The starting design is a nanobody (VHH) modelled against ornithine decarboxylase antizyme from Pristionchus pacificus, possibly just one domain of that protein. Nothing here is measured experimentally: all structures and binding effects are computational predictions.

Target sequence: MSSSIVLSNNNSNSNSMSMIGQSPPCCSDVPNTPASEEMTRMVKNVVASWEWVPLGKDKVGIIIPADQDHRQVHKSRFVDLLEFCDETMKVKEVIAVFGRADLTVAAGFPRTLRYVGFRVVAPENFPPTLDATTHFAMTYVV

Starting nanobody: DVQLVESGGGLVQPGGSLRLSCAASESLSSKEFLAWYRQGPGEQRELVAVIRSGSLTIYADSVKGRFTISRDNAKNMVYLLMSNLRPEDTAVYYCNRLNSGPWGQGTQVTVSS

Folding the sequences together gives this model.
């Protein structure tokens, strides 16, 4: 498959496709897609320390501190993020990723996510990009 | 602003190995996520690997098992050890903080017989 964007709805935006050729490699920004930039902004708008990664074609991960205090989470912005993932990013699953495999849903932020509708990802169902020996994950089907 | 400079690229035969280096201009917090990306000819930049604090790593499916990201906080370095290289790994490789810009020059890796 060429490096083409599979289906730009409008067109292959040639400016995005030629980003290497438009900017010298040394100090220039390479333009990201508008959706990718907005995803970063929306994630940071929920909690500034959160990050995101793609986890496959139709899955995204939100990387959350293991000690996240649920009271610091902007709930309406989290709902907005989930809607954006569904409507704009067209993902089927949003996965909360914690860098501690021994977390449970019994207390802390994982418990809050369970009541929101997230479910634990069993180790055998982890996306290939994640390692169940080092991560704990919960998924929300959008 | 922290500057990140990539090096270590080159021409290598299929099945070969390379180690890429990324030097930071100042100390990087152990809480920062650092990442390698790559961009092949005419392709969009894609995430290759992510690391935080040495043990939390995430890899693209296409490189898992072949590439290893690591960091040395004392030296302000991030590394990408690439093994069993394939022609489709040919790209300019970039190091950055996860989901951040701006980008450096990158380092070219060419896998060709």

Residues are numbered sequentially along each chain, not by an antibody scheme. The binder's CDR3 lies against a target strand, with Leu98 resting on Glu51 and Val53, and Asn99 hydrogen bonding to Glu51 and the backbone of Trp52. In CDR1, Phe33 leans on the target's Glu51 and Ile63, while CDR2 sets Leu56 against the target's His135 and Ile58 against its Leu130. The framework joins in, with Leu47 on the target's Val53, and Asp61 and Lys64 at the loop carrying its Pro128 and Leu130.

Each design makes one or two swaps in the reference, the best binder so far, and is compared with it.

Problem: True or false: N99D together with P102K strengthens predicted binding.

Solution: False; predicted binding gets much weaker. In the binder's CDR3, Asn99 hydrogen bonds to the target's Glu51 and Trp52 backbone, while Pro102 only grazes the target's Cys27. The new design has no reliable placement. Aspartate cannot donate hydrogen bonds as asparagine does and may repel Glu51, but the two swaps cannot be judged separately.

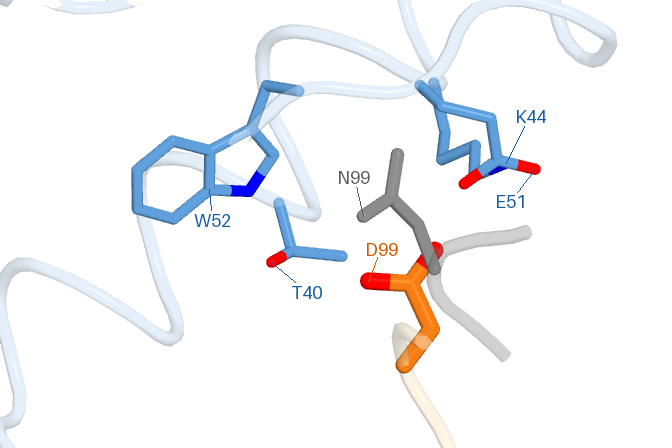
N99D near the target's Thr40, Lys44, Glu51 and Trp52, with the old side chain gray, the new one orange and target residues blue. Dashes in these pictures mark polar contacts in a single prediction; the description keeps to bonds found in a majority of the models.

Problem: Would L56N hurt how this binder sticks to the target?

Solution: No, it should actually help, according to the prediction. In CDR2, Leu56 lies against the target's His135, whereas Asn56 only brushes it as the binder shifts. A small polar group may suit the edge of a histidine better than a hydrocarbon does, though this light contact hardly explains the gain. L56N enters the reference.

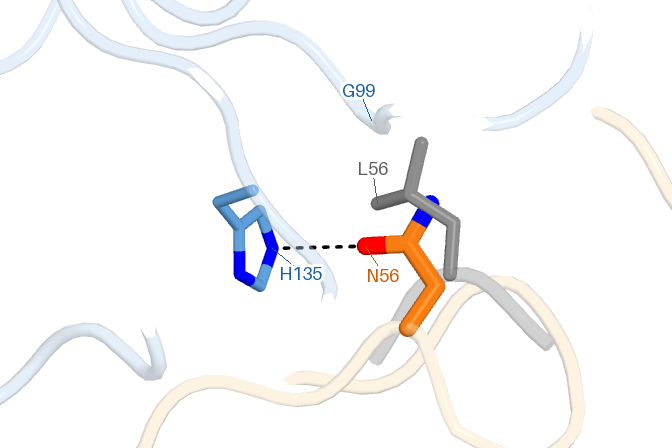
L56N with the target's Gly99 and His135.

Problem: Is N99H tolerated without loss of affinity?

Solution: No, predicted affinity is lost. The binder's His99 keeps a hydrogen bond to the target's Trp52 backbone and adds bonds to Trp52 itself and Asp29, but gives up the one Asn99 makes to Glu51. The binder moves, so that its Tyr37 also bonds to Asp29 while its Leu47 leaves the target's Val53. The new bonds apparently do not repay the disturbance along the strand.

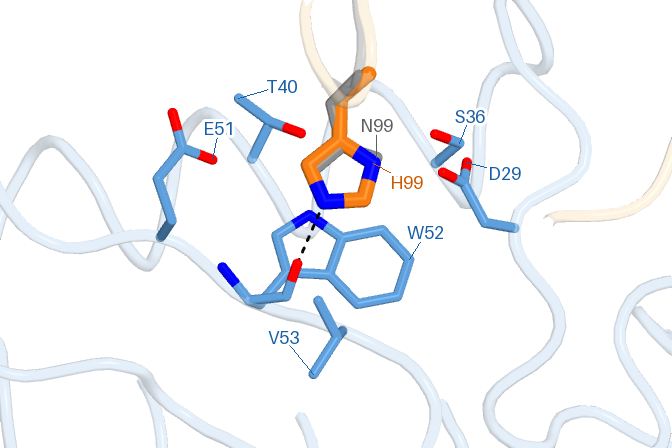
N99H, with the old binder laid onto the new pose, among target residues including Asp29, Glu51, Trp52 and Val53.

Problem: Could S100G cost the binder some of its grip?

Solution: Yes, the modelled grip loosens. Ser100 in CDR3 has no lasting contact with the target, yet with glycine there the binder cannot be placed with confidence. Contacts do not explain this; perhaps glycine makes the loop too flexible to hold the neighbouring Leu98 and Asn99 in position.

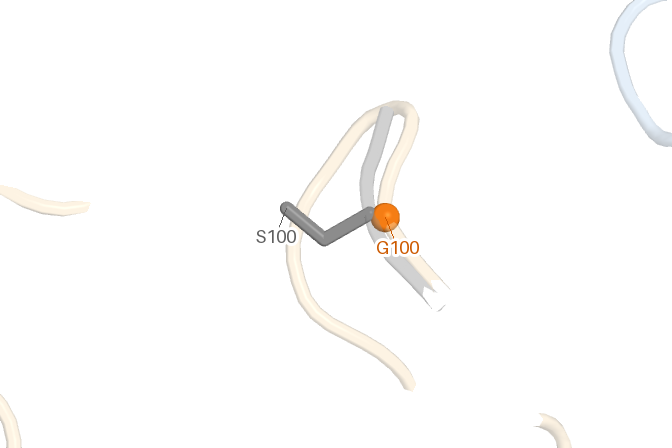
S100G, with no target residue close enough to be drawn.

Problem: Does L34M combined with G54A improve binding?

Solution: Yes, and the predicted gain is large. Neither position 34 in CDR1 nor position 54 in CDR2 touches the target steadily, before or after, although the binder settles a little differently. Methionine might adjust internal packing and alanine might stiffen the loop, but the contacts offer no explanation and neither swap can claim the credit alone. Both join the reference.

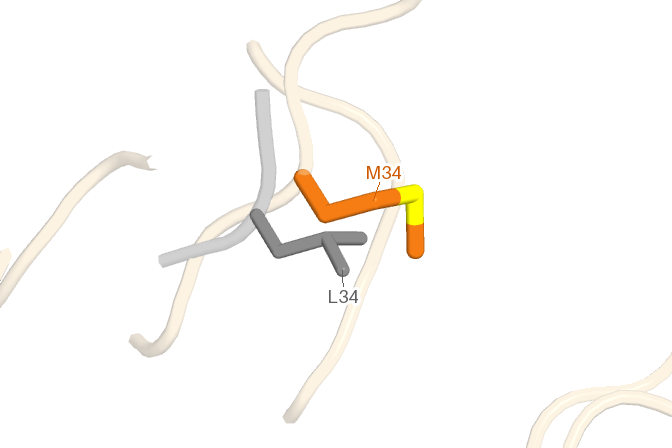
L34M, with no target residue near enough to show.

Problem: True or false: F33I strengthens binding to the target.

Solution: False; binding is predicted to weaken. The binder's Phe33 rests on the target's Ile63, and Ile33 meets both Ile63 and Glu51 in a shifted position. Touching more of the target is not always a benefit. Isoleucine branches right next to the backbone and may crowd the charged Glu51 while offering it no polar partner.

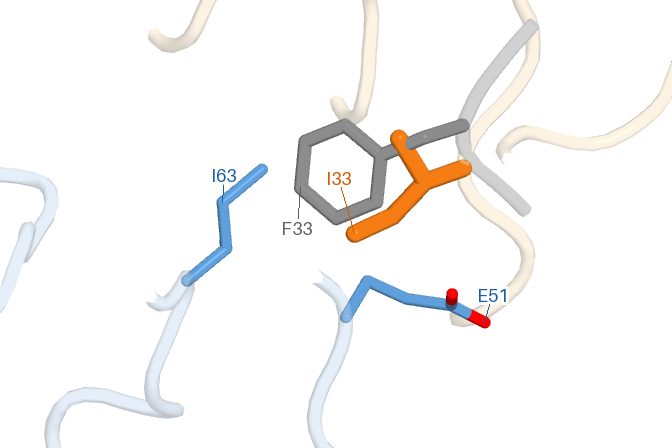
F33I beside the target's Glu51 and Ile63.

Problem: Would A54G together with N99F hurt how the binder sticks?

Solution: Yes, the pair is predicted to hurt badly. The binder's position 54 stays clear of the target either way. Asn99 hydrogen bonds to the target's Glu51 and Trp52 in the reference, but the new design docks differently, with Phe99 against the target's Lys75, Val79, Thr112 and Val116. Losing the polar anchor is a plausible cause, though the return to Gly54 may contribute.

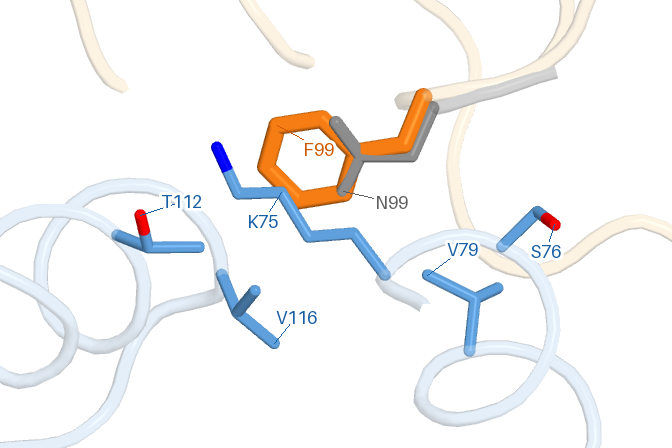
N99F, with the old binder laid onto the new pose, near the target's Lys75, Val79, Thr112 and Val116.

Problem: Is R52K tolerated without loss of affinity?

Solution: Yes, and computed affinity even improves. In CDR2, Arg52 forms a salt bridge with the target's Asp102, which Lys52 scarcely reaches once the binder shifts. A lost salt bridge does not account for a gain, although the slimmer lysine keeps the positive charge and may let the surfaces fit more comfortably. R52K is carried forward.

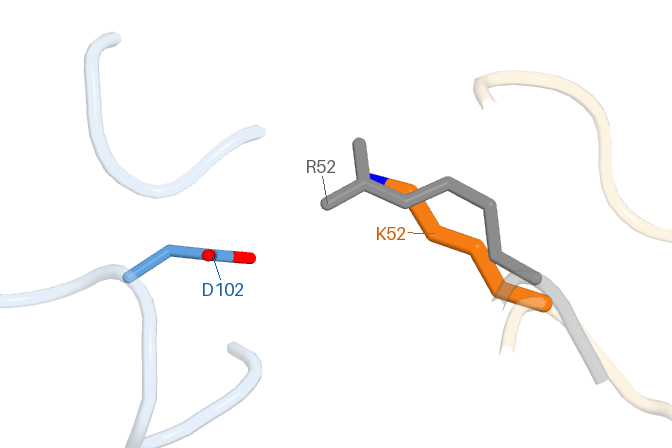
R52K with the target's Asp102.

Problem: Could L98Y cost the binder some of its grip?

Solution: Yes, the predicted grip loosens greatly. The binder's Leu98 sits against the target's Glu51 and Val53, but Tyr98 finds no stable partner and the binder adopts another orientation. The long, rigid ring probably does not fit the space that leucine fills.

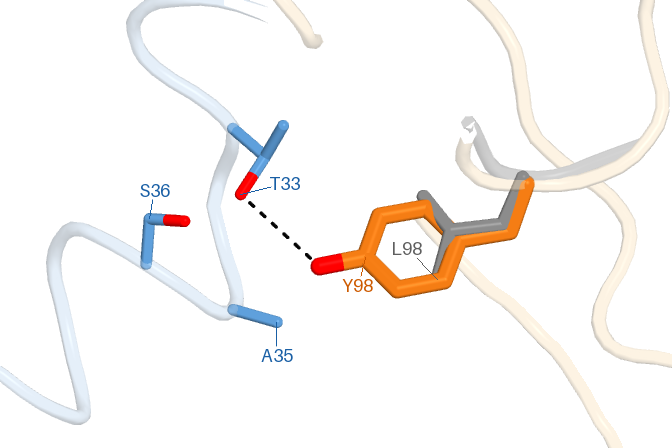
L98Y, with the old binder laid onto the new pose, near the target's Thr33, Ala35 and Ser36.

Problem: Does T57K improve binding to the target?

Solution: No, it is roughly neutral in the prediction. Threonine and lysine at this CDR2 position both just skim the target's His135, despite some movement of the binder. The added charge seems to find no partner, and the reference keeps Thr57.

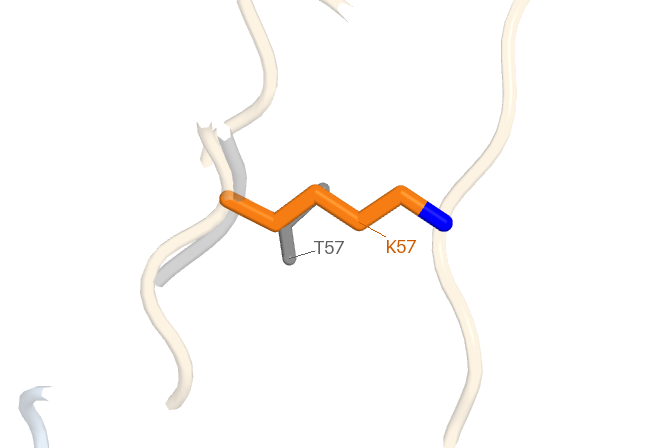
T57K, with no target residue within drawing range.

Problem: True or false: N56L strengthens binding to the target.

Solution: False; modelled binding becomes far weaker. In the current reference, the binder's Asn56 hydrogen bonds to the target's His135. Leucine can only lean against that ring, and the binder docks in a different way. Asparagine has now come out ahead in both directions of this swap, suggesting that His135 prefers a polar partner.

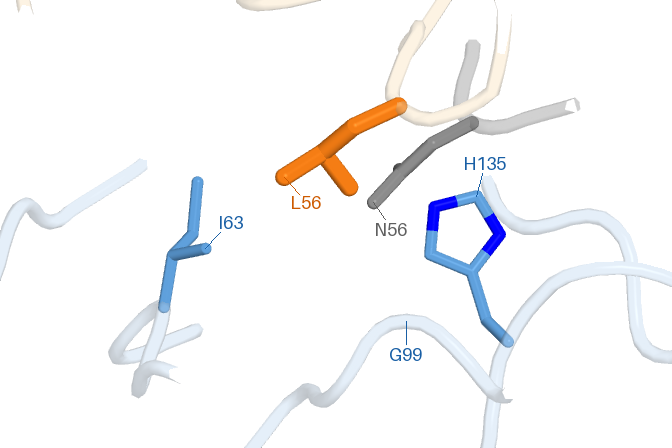
N56L with the target's Ile63, Gly99 and His135.

Problem: Would L98S hurt how this binder sticks to the target?

Solution: Yes, it is predicted to hurt severely. Without the binder's Leu98 against the target's Glu51 and Val53, no dependable arrangement emerges. Serine is probably too small and polar to cover the valine. Taken with tyrosine, this suggests that both size and hydrophobic character matter here.

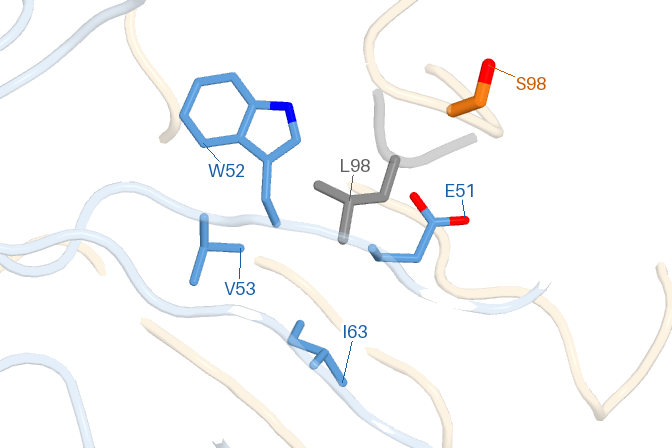
L98S, laid onto the earlier design's pose, by the target's Glu51, Trp52, Val53 and Ile63.

Problem: Is N99Y tolerated without loss of affinity?

Solution: No, much of the predicted affinity is lost. The binder's Asn99 nestles against the target's Thr40 and Trp52, hydrogen bonding to Glu51, Trp52 and the Trp52 backbone. With Tyr99, the binder's position becomes uncertain. Tyrosine can hydrogen bond too, but its hydroxyl sits at the end of a bulky ring, likely too far out to replace the compact amide.

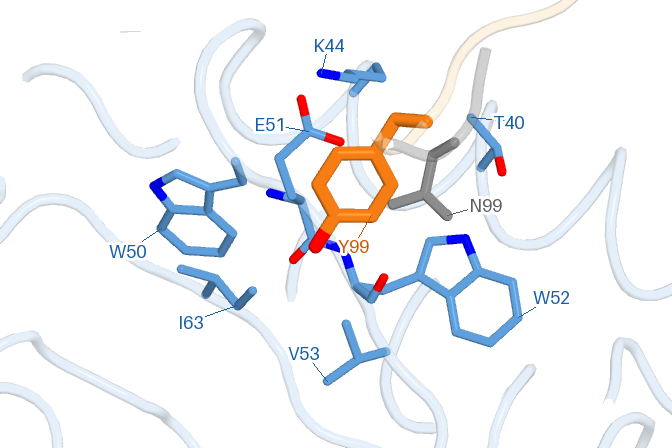
N99Y, laid onto the earlier design's pose, among target residues including Thr40, Glu51 and Trp52.

Problem: Could V50I cost the binder some of its grip?

Solution: Yes, the computed grip loosens sharply. In CDR2, Val50 is only lightly in touch with the target's Val53, and Ile50 presses on it properly. As the binder shifts, its Trp103 gains the target's Pro31, but its Leu98 loses Val53 and its Asn99 loses a hydrogen bond to Trp52. The extra carbon seems to wedge CDR3 away from the strand.

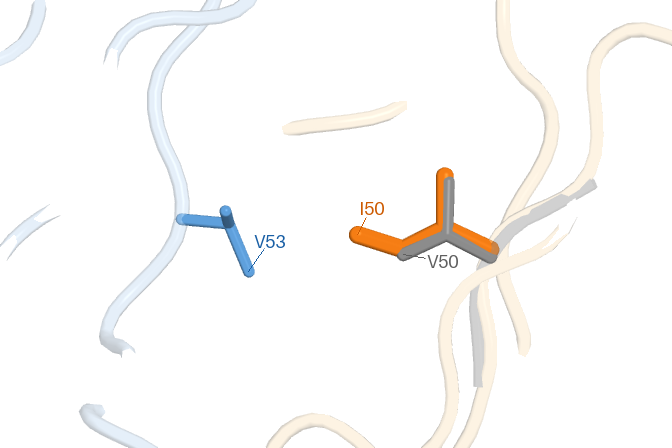
V50I with the target's Val53.

Problem: Does Y59W combined with L98N improve binding?

Solution: No, the pair makes predicted binding far worse. In the reference, CDR2's Tyr59 grazes the target's Thr129, while Leu98 covers the target's Glu51 and Val53. The new design yields no trustworthy model of the complex. A polar Asn98 would fit the pattern of the other leucine replacements, but the bulkier Trp59 cannot be ruled out as a cause.

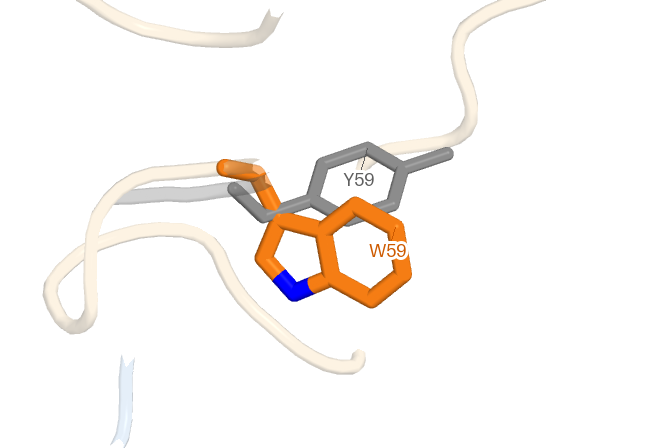
Y59W, laid onto the earlier design's pose, with no target residue close enough to appear.

Problem: True or false: N99M strengthens binding to the target.

Solution: False; binding is expected to be much weaker. The binder's Met99 lies against the target's Val30 and Trp52, but makes none of the hydrogen bonds of Asn99. The binder slides, bringing its Phe33 onto the target's Glu51 and its Trp103 onto Pro31. Nonpolar contact seems a poor substitute for a small amide here.

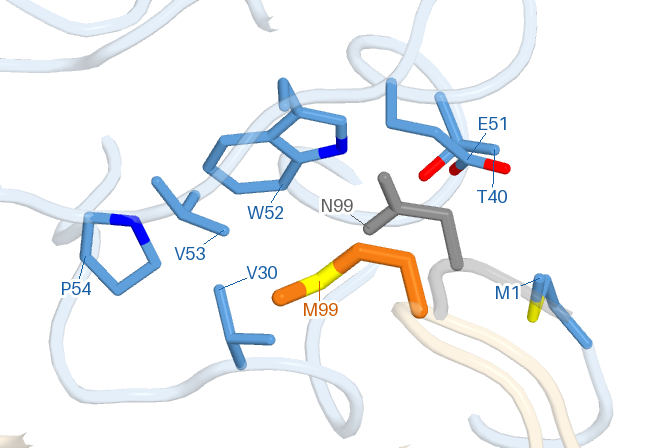
N99M among target residues including Val30, Thr40, Glu51 and Trp52.

Problem: Would F33G hurt how this binder sticks to the target?

Solution: No, it is predicted to help. The binder gives up the contact between Phe33 and the target's Ile63, and the backbone of Gly33 hydrogen bonds to the target's Glu51 instead. In the adjusted fit, framework residues Tyr37 and Arg45 meet the target's Pro31, and Gln44 meets its Val30, although Asn99 loses hydrogen bonds to the Glu51 and Trp52 side chains. Removing the side chain probably allows a close approach that neither phenylalanine nor isoleucine permits. F33G is kept.

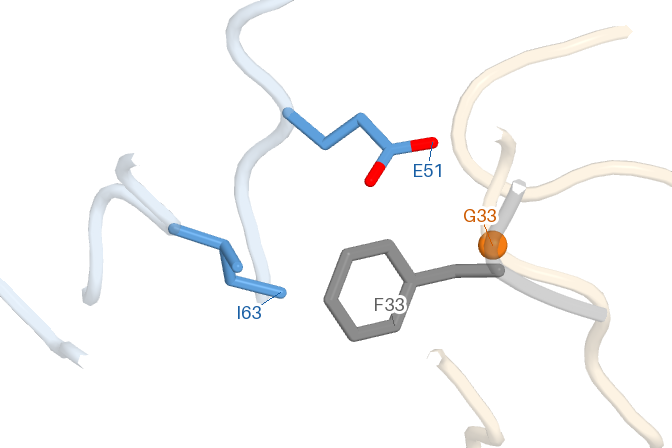
F33G with the target's Glu51 and Ile63.

This design is the best overall, carrying F33G, L34M, R52K, G54A and L56N. It is predicted to bind far better than the start, and its interface is modelled with confidence.

Final nanobody: DVQLVESGGGLVQPGGSLRLSCAASESLSSKEGMAWYRQGPGEQRELVAVIKSASNTIYADSVKGRFTISRDNAKNMVYLLMSNLRPEDTAVYYCNRLNSGPWGQGTQVTVSS

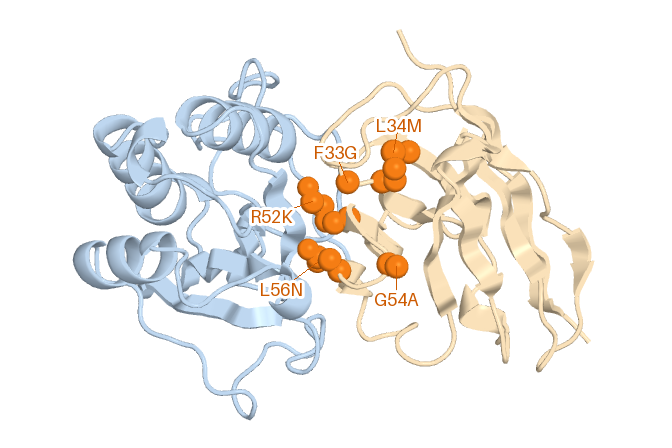
The whole final complex, with the target pale blue, the binder pale orange and the side chains that differ from the start as orange spheres.

Against this target, the predictions favor a close fit along the strand from Glu51 to Pro54. The binder's position 98 wants a medium hydrophobic side chain, leucine, over the target's Glu51 and Val53, with the binder's Leu47 nearby and the modest Val50 leaving room. Position 99 wants asparagine, which in the final model lies against the target's Thr40, Glu51 and Trp52 and still bonds to the Trp52 backbone. The acidic Glu51 is served by the bare backbone of the binder's Gly33 and by a salt bridge from its Lys52.

The target's His135 favors polar partners, namely the binder's Asn56 and the backbone of Thr57. The binder's Ile58 supplies hydrophobic contact with the target's Ile63, Thr129 and Leu130, while Asp61 and Lys64 hold the same Pro128 loop. Framework residues Tyr37, Gln44, Arg45 and Trp103 line the target's loop from Val30 to Asn32. Away from direct contact, the models favor keeping Ser100 and the pair Met34 and Ala54.

The predictions disfavor larger side chains at the binder's positions 50 and 99, a bulky or small polar one at 98, isoleucine at 33, leucine at 56 and glycine at 100. An added contact appears to be worth little when it pushes CDR3 off the target's strand.